# Fitting an antibody to a DUF4375 protein

The starting design is an antibody Fv that sits against a mostly helical face of a DUF4375 domain-containing protein from Pseudomonadota. All structures and binding outcomes here are computed predictions, not laboratory measurements.

Target: MMLDLETWLIDTGAVVLQKLNDEGADSLSPAESGVYWMWWIDYAVRNSGSFGPLQDVGSTAISDLIAFSERTGLTRLAAWLDSAADESTFCKSYLEHFDEACSELRDVYCADVR

Starting design: VH: QVQLQESGPGLVKPSETLSLTCTVSGGSVSDKGLSWGWIRQPPGKGLEWIGSIIFSIITNYNPSLKSRVTISVDTSKNQFSLKMNSMTAADTAVYYCARDGLTLFRKREVGQGIAFAYWGQGTLVTVSS VL: QSALTQPPSVSGAPGQRVAISCTGSSALIGDLTAVHWYQQLPRTAPKLLIYGNDKRPSGVPDRFSGSQSGTSASLVITGLQPEDEADYFCQSTDRDTLAVVFGTGTKVTVL

Modelled complex:
Amino acid sequence: MMLDLETWLIDTGAVVLQKLNDEGADSLSPAESGVYWMWWIDYAVRNSGSFGPLQDVGSTAISDLIAFSERTGLTRLAAWLDSAADESTFCKSYLEHFDEACSELRDVYCADVR
Amino acid sequence: QVQLQESGPGLVKPSETLSLTCTVSGGSVSDKGLSWGWIRQPPGKGLEWIGSIIFSIITNYNPSLKSRVTISVDTSKNQFSLKMNSMTAADTAVYYCARDGLTLFRKREVGQGIAFAYWGQGTLVTVSS
Amino acid sequence: QSALTQPPSVSGAPGQRVAISCTGSSALIGDLTAVHWYQQLPRTAPKLLIYGNDKRPSGVPDRFSGSQSGTSASLVITGLQPEDEADYFCQSTDRDTLAVVFGTGTKVTVL
């Protein structure tokens, strides 16, 4: 049974964060890096309703995930993340857009690590 | 059913290091985005968050305590621990371990943060000569 | 210094309504924040009473309700009962630092 996307990101993020901790950032595939960046954005928004938590770690997460999404044709994720320039509006509408945009990331990740 | 149990010394001398362990049963300390926290309460006073750990890796600490606190996880024993250096009489308190209620809630709201739904019984730590 | 301020005590007769305020900076209570409430009976661990401003965990009676407006949150107990005599703490997370902050605590006395 496929998990909902919030649960998928939490579970997959745990795997990626552990890999980064054990083997370093150079060990991550592009899709794994995408999960890492999305995990940080999700962590910040759900925990604080802001990008404040990204100031120390994950400070490039949004721009890096945008660049990744554009390179790989994840058009819904890229368009949604472009709207993050307006932090307040992005955070207020986060739950309305998360599933559609994050599903593109899951599809790329599942294809990559298979 | 998830249960948490604090263990450690009840008496610590001034300037020494406190070490407490929380043993988790009915669940895994490495579960899926859950936050595990330490909270203390001086006798007759309020609650003070000490720190939390997520995924056994990401720690966040109370800024007023950060310089002397370390929280860590031992996945093989299904435990997480608190180490607090340079104890003083002001650190005398009941110490609680606690877990996030994330798995009991519907989808998490924006800005919800940590809500501690599971608590240990607490252990009194007295700092005295 | 981030702080969540509560009245030190409130009281009411059985059956009455009491309200407990919790106030803080906009980083602690405001847009895109959440306030949680805990009940602590004497010599026991805190129990989660309200989460996400206004949601009750299973087993919490509906006479407990929460709300948030501006930089203030409120816990309301209607139909006050003797077993409601306890300490009550609000709690939120600082939007900038992720520090968890508990309120100063309120003792509810049932007269």

Numbering runs sequentially along each chain, and residues without a heavy-chain or light-chain label belong to the target.

At the centre, the backbone of heavy-chain Gly111, Gln112 and Gly113 in CDR-H3 hydrogen-bonds to the backbone of the target's Arg46. Beside them, heavy-chain Val110 nestles among Val45, Cys91, Tyr94 and Leu95, while heavy-chain Arg108 forms a salt bridge with Asp42. CDR-H2 covers Trp39 and Tyr43, and the light chain meets the target around Ser48 and Gly49.

## Heavy-chain I54H

Heavy-chain Ile54, in CDR-H2, rests against Tyr43. How does histidine compare?

Result: Predicted affinity is higher, and the mutation is kept. Histidine retains the contact, and heavy-chain Ile58 now reaches Tyr43 too, so fuller coverage of that ring may explain the gain.

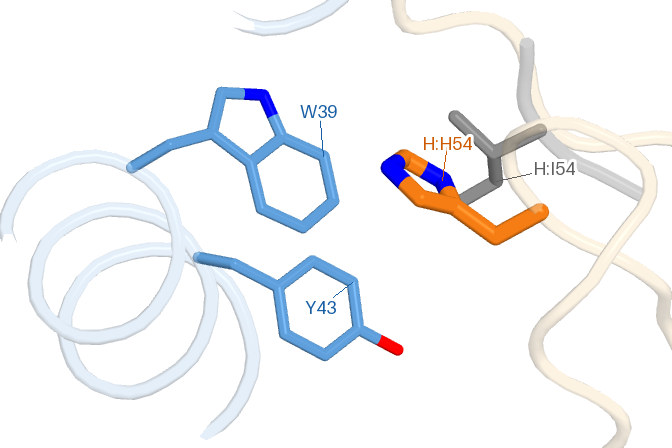
Heavy-chain I54H beside Trp39 and Tyr43, with the old side chain gray, the new one orange and target residues blue. Each close-up shows one of several predicted models, with close polar atoms joined by dashes; the description keeps to bonds found in a majority of the models.

## Light-chain R95S

Light-chain Arg95, in CDR-L3, hydrogen-bonds to the backbone of Ser48 and Gly49. What happens with serine?

Result: The mutant ranks about the same and is set aside. Serine only grazes Ser48 and Ser50, suggesting that arginine's hydrogen bonds add little overall.

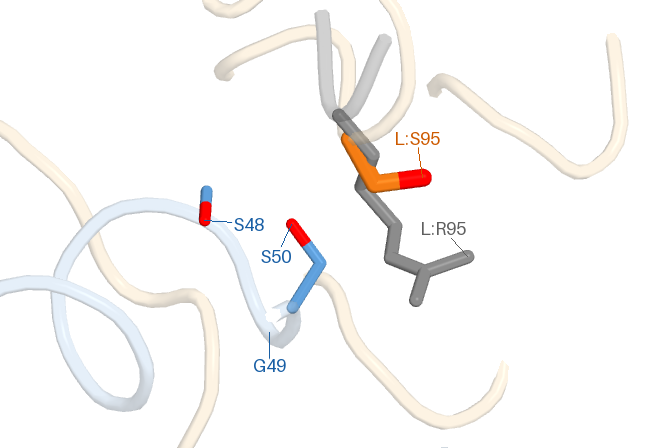
Light-chain R95S with Ser48, Gly49 and Ser50.

## Heavy-chain G33S

Heavy-chain Gly33, in CDR-H1, just brushes Ile10. What does adding a small side chain do?

Result: The mutation is predicted to impair binding, so glycine stays. Serine likewise only brushes Ile10, while heavy-chain Gly113 loses its bond to Arg46. The local contacts offer no clear explanation.

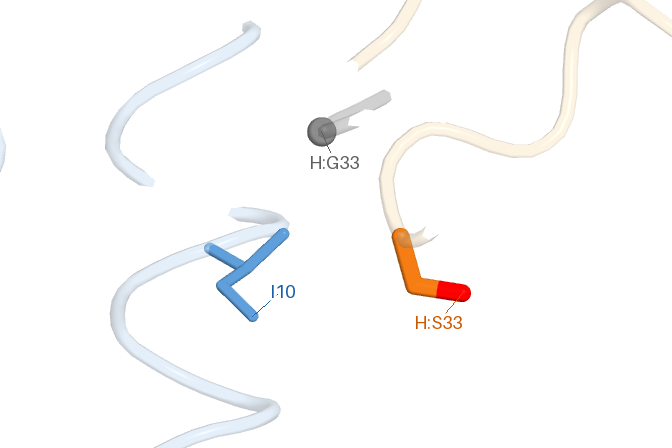
Heavy-chain G33S next to Ile10.

## Heavy-chain K32R/V110S/Q112N

Heavy-chain Lys32 lies against Asp11 and Ala14, heavy-chain Val110 occupies the hydrophobic patch around Val45, and heavy-chain Gln112 pairs with the Arg46 backbone. How do arginine, serine and asparagine fare in their places?

Result: This mutant ranks far lower and is dropped. It cannot be placed reliably on the target. Losing valine's hydrophobic contact is a plausible cause, but no mutation is isolated.

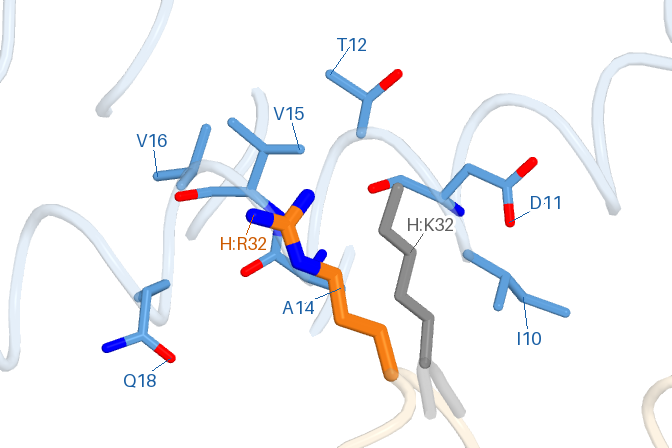
Heavy-chain K32R, overlaid on the earlier design's pose, near Asp11, Ala14 and Gln18.

## Heavy-chain Q112R

Heavy-chain Gln112 holds Arg46 through its backbone. Does switching its side chain to arginine matter?

Result: Predicted affinity is far lower, and glutamine stays. The backbone bond survives, but heavy-chain Arg108 leaves Asp42 and Arg46 for Leu95 and Asp99. Extra positive charge near Arg46 may drive that rearrangement.

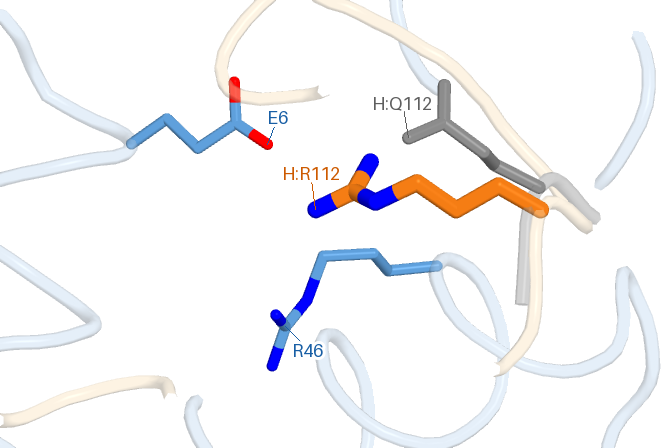
Heavy-chain Q112R with Glu6 and Arg46.

## Heavy-chain G111F

Heavy-chain Gly111 makes backbone hydrogen bonds with Val45 and Arg46. What does phenylalanine do here?

Result: The mutant is expected to be a much weaker binder and is discarded. No dependable bound arrangement emerges, probably because such a close backbone approach leaves no room for a ring.

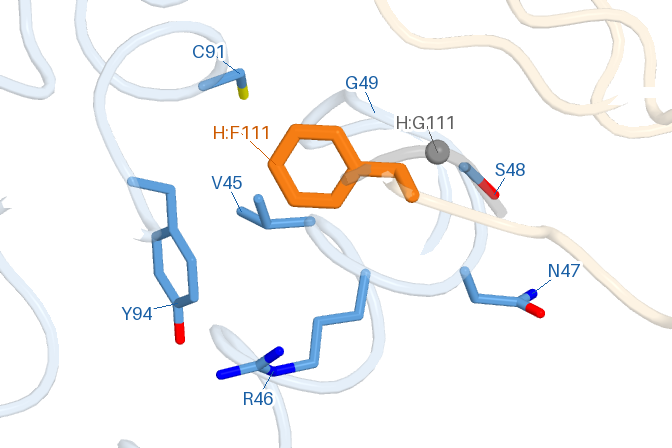
Heavy-chain G111F among Val45, Arg46, Cys91 and Tyr94.

## Heavy-chain K32P

Heavy-chain Lys32, in CDR-H1, leans on Asp11 and Ala14. How does proline fare against this helix?

Result: The mutation is predicted to improve binding and is carried forward. Proline contacts Ile10 and Ala14. Its compact ring may suit these nonpolar neighbours while steadying the loop.

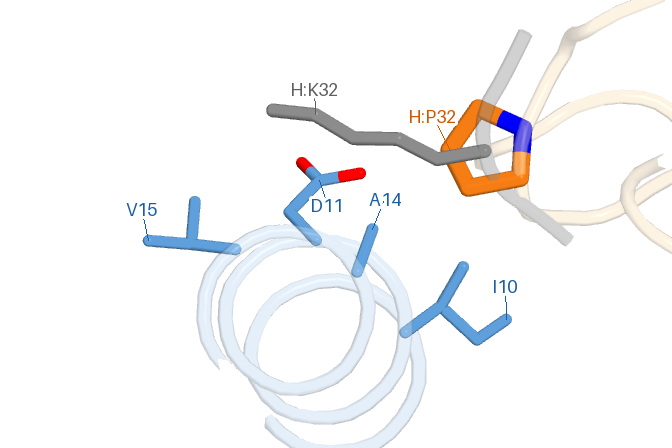
Heavy-chain K32P facing Ile10, Asp11, Ala14 and Val15.

## Light-chain L32I

Light-chain Leu32, in CDR-L1, touches Cys91 and Lys92. Does its isomer behave differently?

Result: The mutant ranks lower, so leucine remains. Isoleucine touches Gly49 and Lys92 but gives up Cys91, and heavy-chain Gly113 loses its Arg46 bond. Branching nearer the backbone may fit less well.

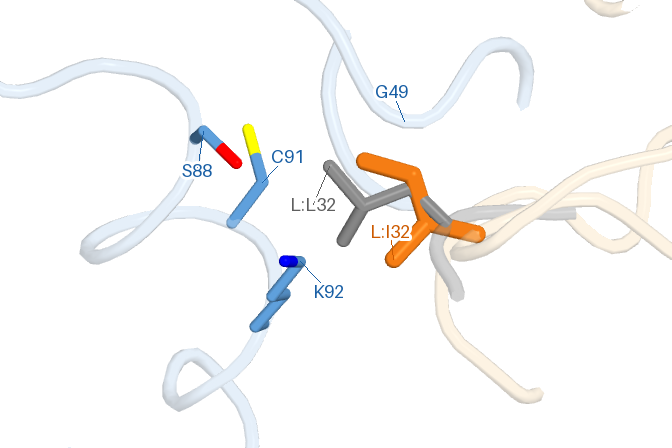
Light-chain L32I with Gly49, Ser88, Cys91 and Lys92.

## Heavy-chain H54L/K107R and light-chain R95K

Heavy-chain His54 contacts Trp39 and Tyr43, and heavy-chain Lys107 forms a salt bridge with Asp99. Light-chain Arg95 bonds to the Gly49 backbone and pairs with Glu87. What follows from a leucine and two charge-preserving swaps?

Result: This mutant ranks higher and becomes the best design so far. Leucine keeps both aromatic contacts, arginine pairs with Glu6 and hydrogen-bonds to Thr7, and lysine makes backbone hydrogen bonds with Ser48 and Ser50. The credit cannot be divided among them.

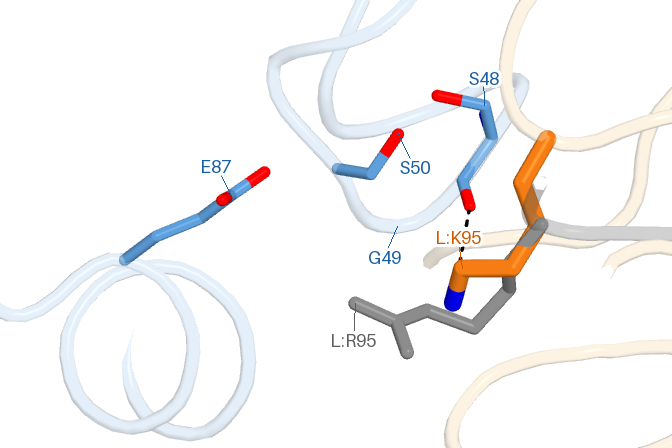
Light-chain R95K near Ser48, Gly49, Ser50 and Glu87.

## Heavy-chain E109T

Heavy-chain Glu109, in CDR-H3, hardly reaches Leu95. What changes with threonine?

Result: Predicted affinity is lower, and glutamate is retained. Threonine skims Arg46 and Leu95, while heavy-chain Arg108 gains salt bridges to Glu6 and Asp42. These contacts do not explain the decline.

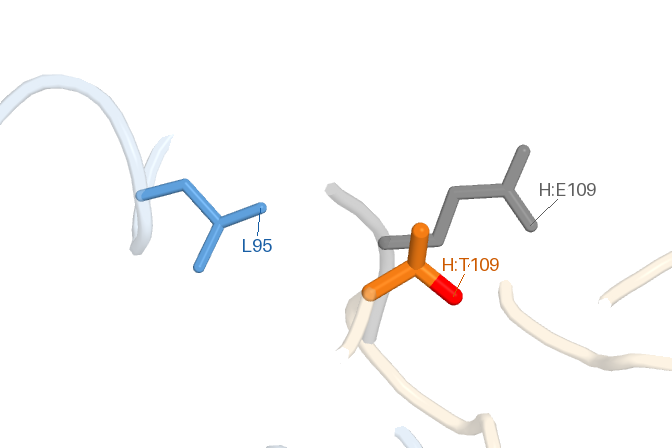
Heavy-chain E109T beside Leu95.

## Heavy-chain F55N

Heavy-chain Phe55, in CDR-H2, now rests on Ala14. How does a smaller, polar asparagine compare?

Result: The mutant is expected to be a stronger binder and is adopted. Asparagine keeps the Ala14 contact, and heavy-chain Ile57 gains Asn21. The ring had already lost its contacts with Leu17 and Trp39, so it may have become surplus bulk.

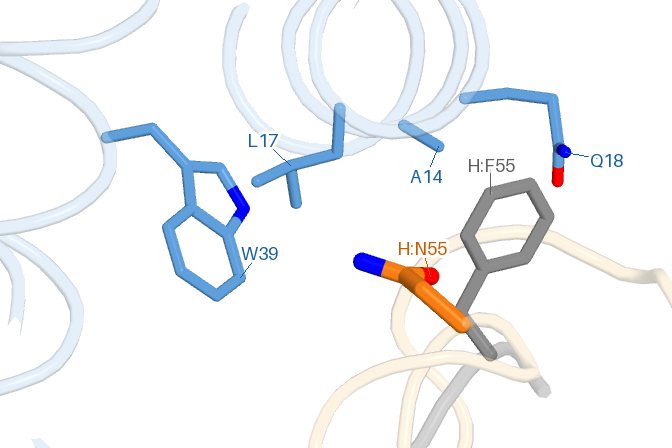
Heavy-chain F55N with Ala14, Leu17, Gln18 and Trp39.

## Heavy-chain N55M/G111Q/Q112R

Heavy-chain Asn55 touches Ala14, while heavy-chain Gly111 and Gln112 bond to the target backbone around Arg46. What do longer side chains at all three positions do?

Result: They are predicted to impair binding greatly, and none is kept. Methionine reaches Ala14, Leu17 and Trp39, but both CDR-H3 positions lose their backbone bonds. Those mutations are the likelier culprits, given the earlier single mutants there.

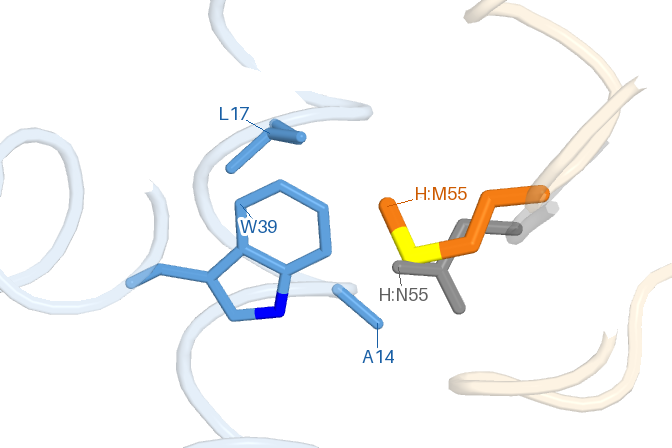
Heavy-chain N55M near Ala14, Leu17 and Trp39.

## Heavy-chain L54F/R107F/G113Q

Heavy-chain Leu54 covers Trp39 and Tyr43, heavy-chain Arg107 now lies on Leu95, and heavy-chain Gly113 bonds to Arg46. How do two phenylalanines and a glutamine fare?

Result: The mutant ranks far lower and is left behind. Heavy-chain Phe54 keeps the aromatic contacts, but heavy-chain Phe107 finds no consistent partner, and glutamine loses the backbone bond. Any of the three could contribute.

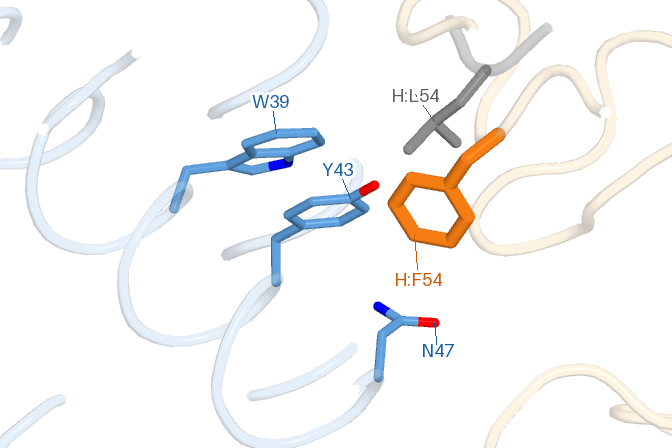
Heavy-chain L54F with Trp39, Tyr43 and Asn47.

## Heavy-chain E109I/G113M and light-chain L98P

Heavy-chain Glu109 grazes Arg46 and Leu95, heavy-chain Gly113 bonds to Arg46, and light-chain Leu98 sits against Tyr43, Asn47 and Pro53. What does this set of nonpolar replacements do?

Result: Predicted affinity is lower, so the best design so far stands. Isoleucine stays peripheral, methionine's backbone bonds to Asn47 instead, and proline merely brushes Ser48. Losing leucine's packing may matter, though it is not tested alone.

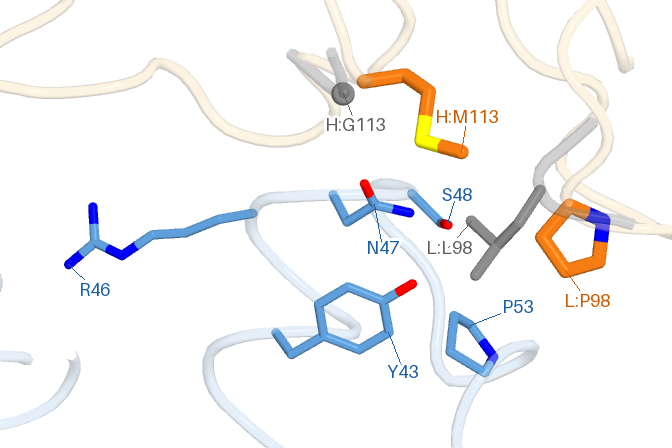
Light-chain L98P and heavy-chain G113M around Tyr43, Arg46, Asn47 and Pro53.

## Light-chain T93L

Light-chain Thr93, in CDR-L3, has only glancing contact with Asn47. Does leucine make a difference?

Result: Predicted affinity is essentially unchanged, and threonine stays. Leucine settles against Asn47 and Ser48, but light-chain Leu98 loses Tyr43, so gains and losses may cancel.

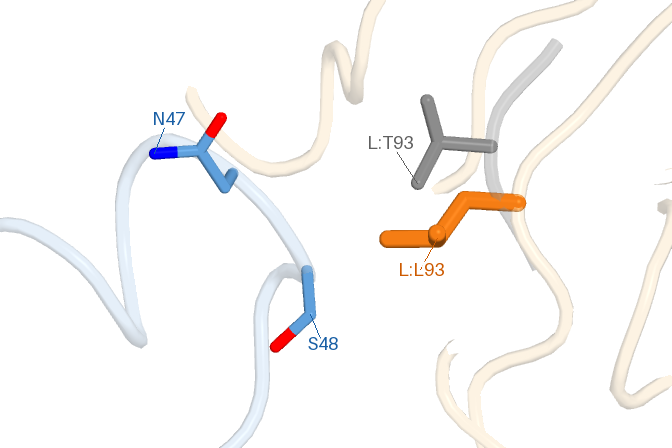
Light-chain T93L beside Asn47 and Ser48.

## Heavy-chain P32L

Heavy-chain Pro32 now contacts Ile10 and Asp11. How does leucine compare?

Result: This mutant is expected to be a far weaker binder, and proline is retained. Leucine still reaches the helix at Asp11 and Ala14, suggesting that proline's advantage comes from shape or rigidity more than hydrophobicity.

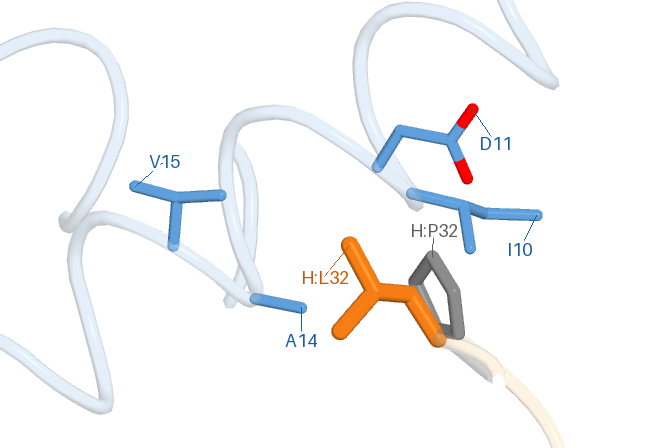
Heavy-chain P32L facing Ile10, Asp11, Ala14 and Val15.

## Heavy-chain V110F

Heavy-chain Val110 is surrounded by Val45, Cys91, Tyr94 and Leu95. What happens with a larger hydrophobic residue?

Result: The mutant ranks far lower, so valine stays. Phenylalanine keeps those neighbours and adds Arg46 and Lys92, but heavy-chain Arg108 stops packing against Arg46 and heavy-chain Asn60 loses its hydrogen bond to Tyr43. The ring may be too large for the loop to seat properly.

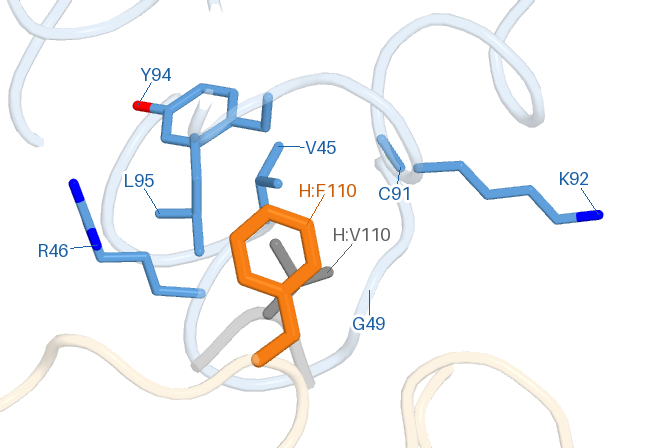
Heavy-chain V110F among Val45, Cys91, Tyr94 and Leu95.

## The final design

The best design overall carries heavy-chain K32P/I54L/F55N/K107R and light-chain R95K. It ranks far higher than the start, and its interface is predicted with confidence.

Final design: VH: QVQLQESGPGLVKPSETLSLTCTVSGGSVSDPGLSWGWIRQPPGKGLEWIGSILNSIITNYNPSLKSRVTISVDTSKNQFSLKMNSMTAADTAVYYCARDGLTLFRRREVGQGIAFAYWGQGTLVTVSS VL: QSALTQPPSVSGAPGQRVAISCTGSSALIGDLTAVHWYQQLPRTAPKLLIYGNDKRPSGVPDRFSGSQSGTSASLVITGLQPEDEADYFCQSTDKDTLAVVFGTGTKVTVL

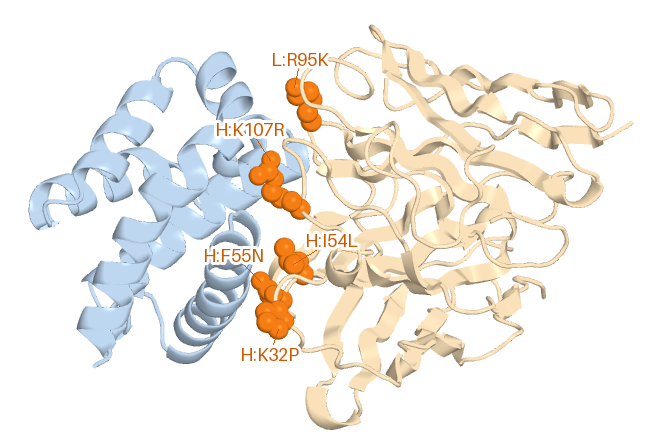
The final complex, with the target pale blue, the binder pale orange and side chains that differ from the start as orange spheres.

## What this target wants from a binder

The predictions favor a close backbone pairing between heavy-chain residues 111 to 113 and the target around Arg46, with Gly-Gln-Gly the best sequence tried. Alongside it, they favor a compact hydrophobic valine at heavy-chain 110, with heavy-chain Arg108 within reach of Glu6 and Asp42.

Around that core, the preferred design has proline at heavy-chain 32, nonpolar side chains at heavy-chain 54 and 58 over the aromatic patch at Trp39, and a small polar residue at heavy-chain 55. Leucines at light-chain 32 and 98 add packing, while light-chain 93 and 95 appear more tolerant.

The predictions argue against bulk at heavy-chain 110 or 111, arginine at heavy-chain 112 and leucine at heavy-chain 32. Even heavy-chain Gly33 and Glu109, which scarcely meet the target, outrank their replacements, so contacts alone are an incomplete guide to what can change.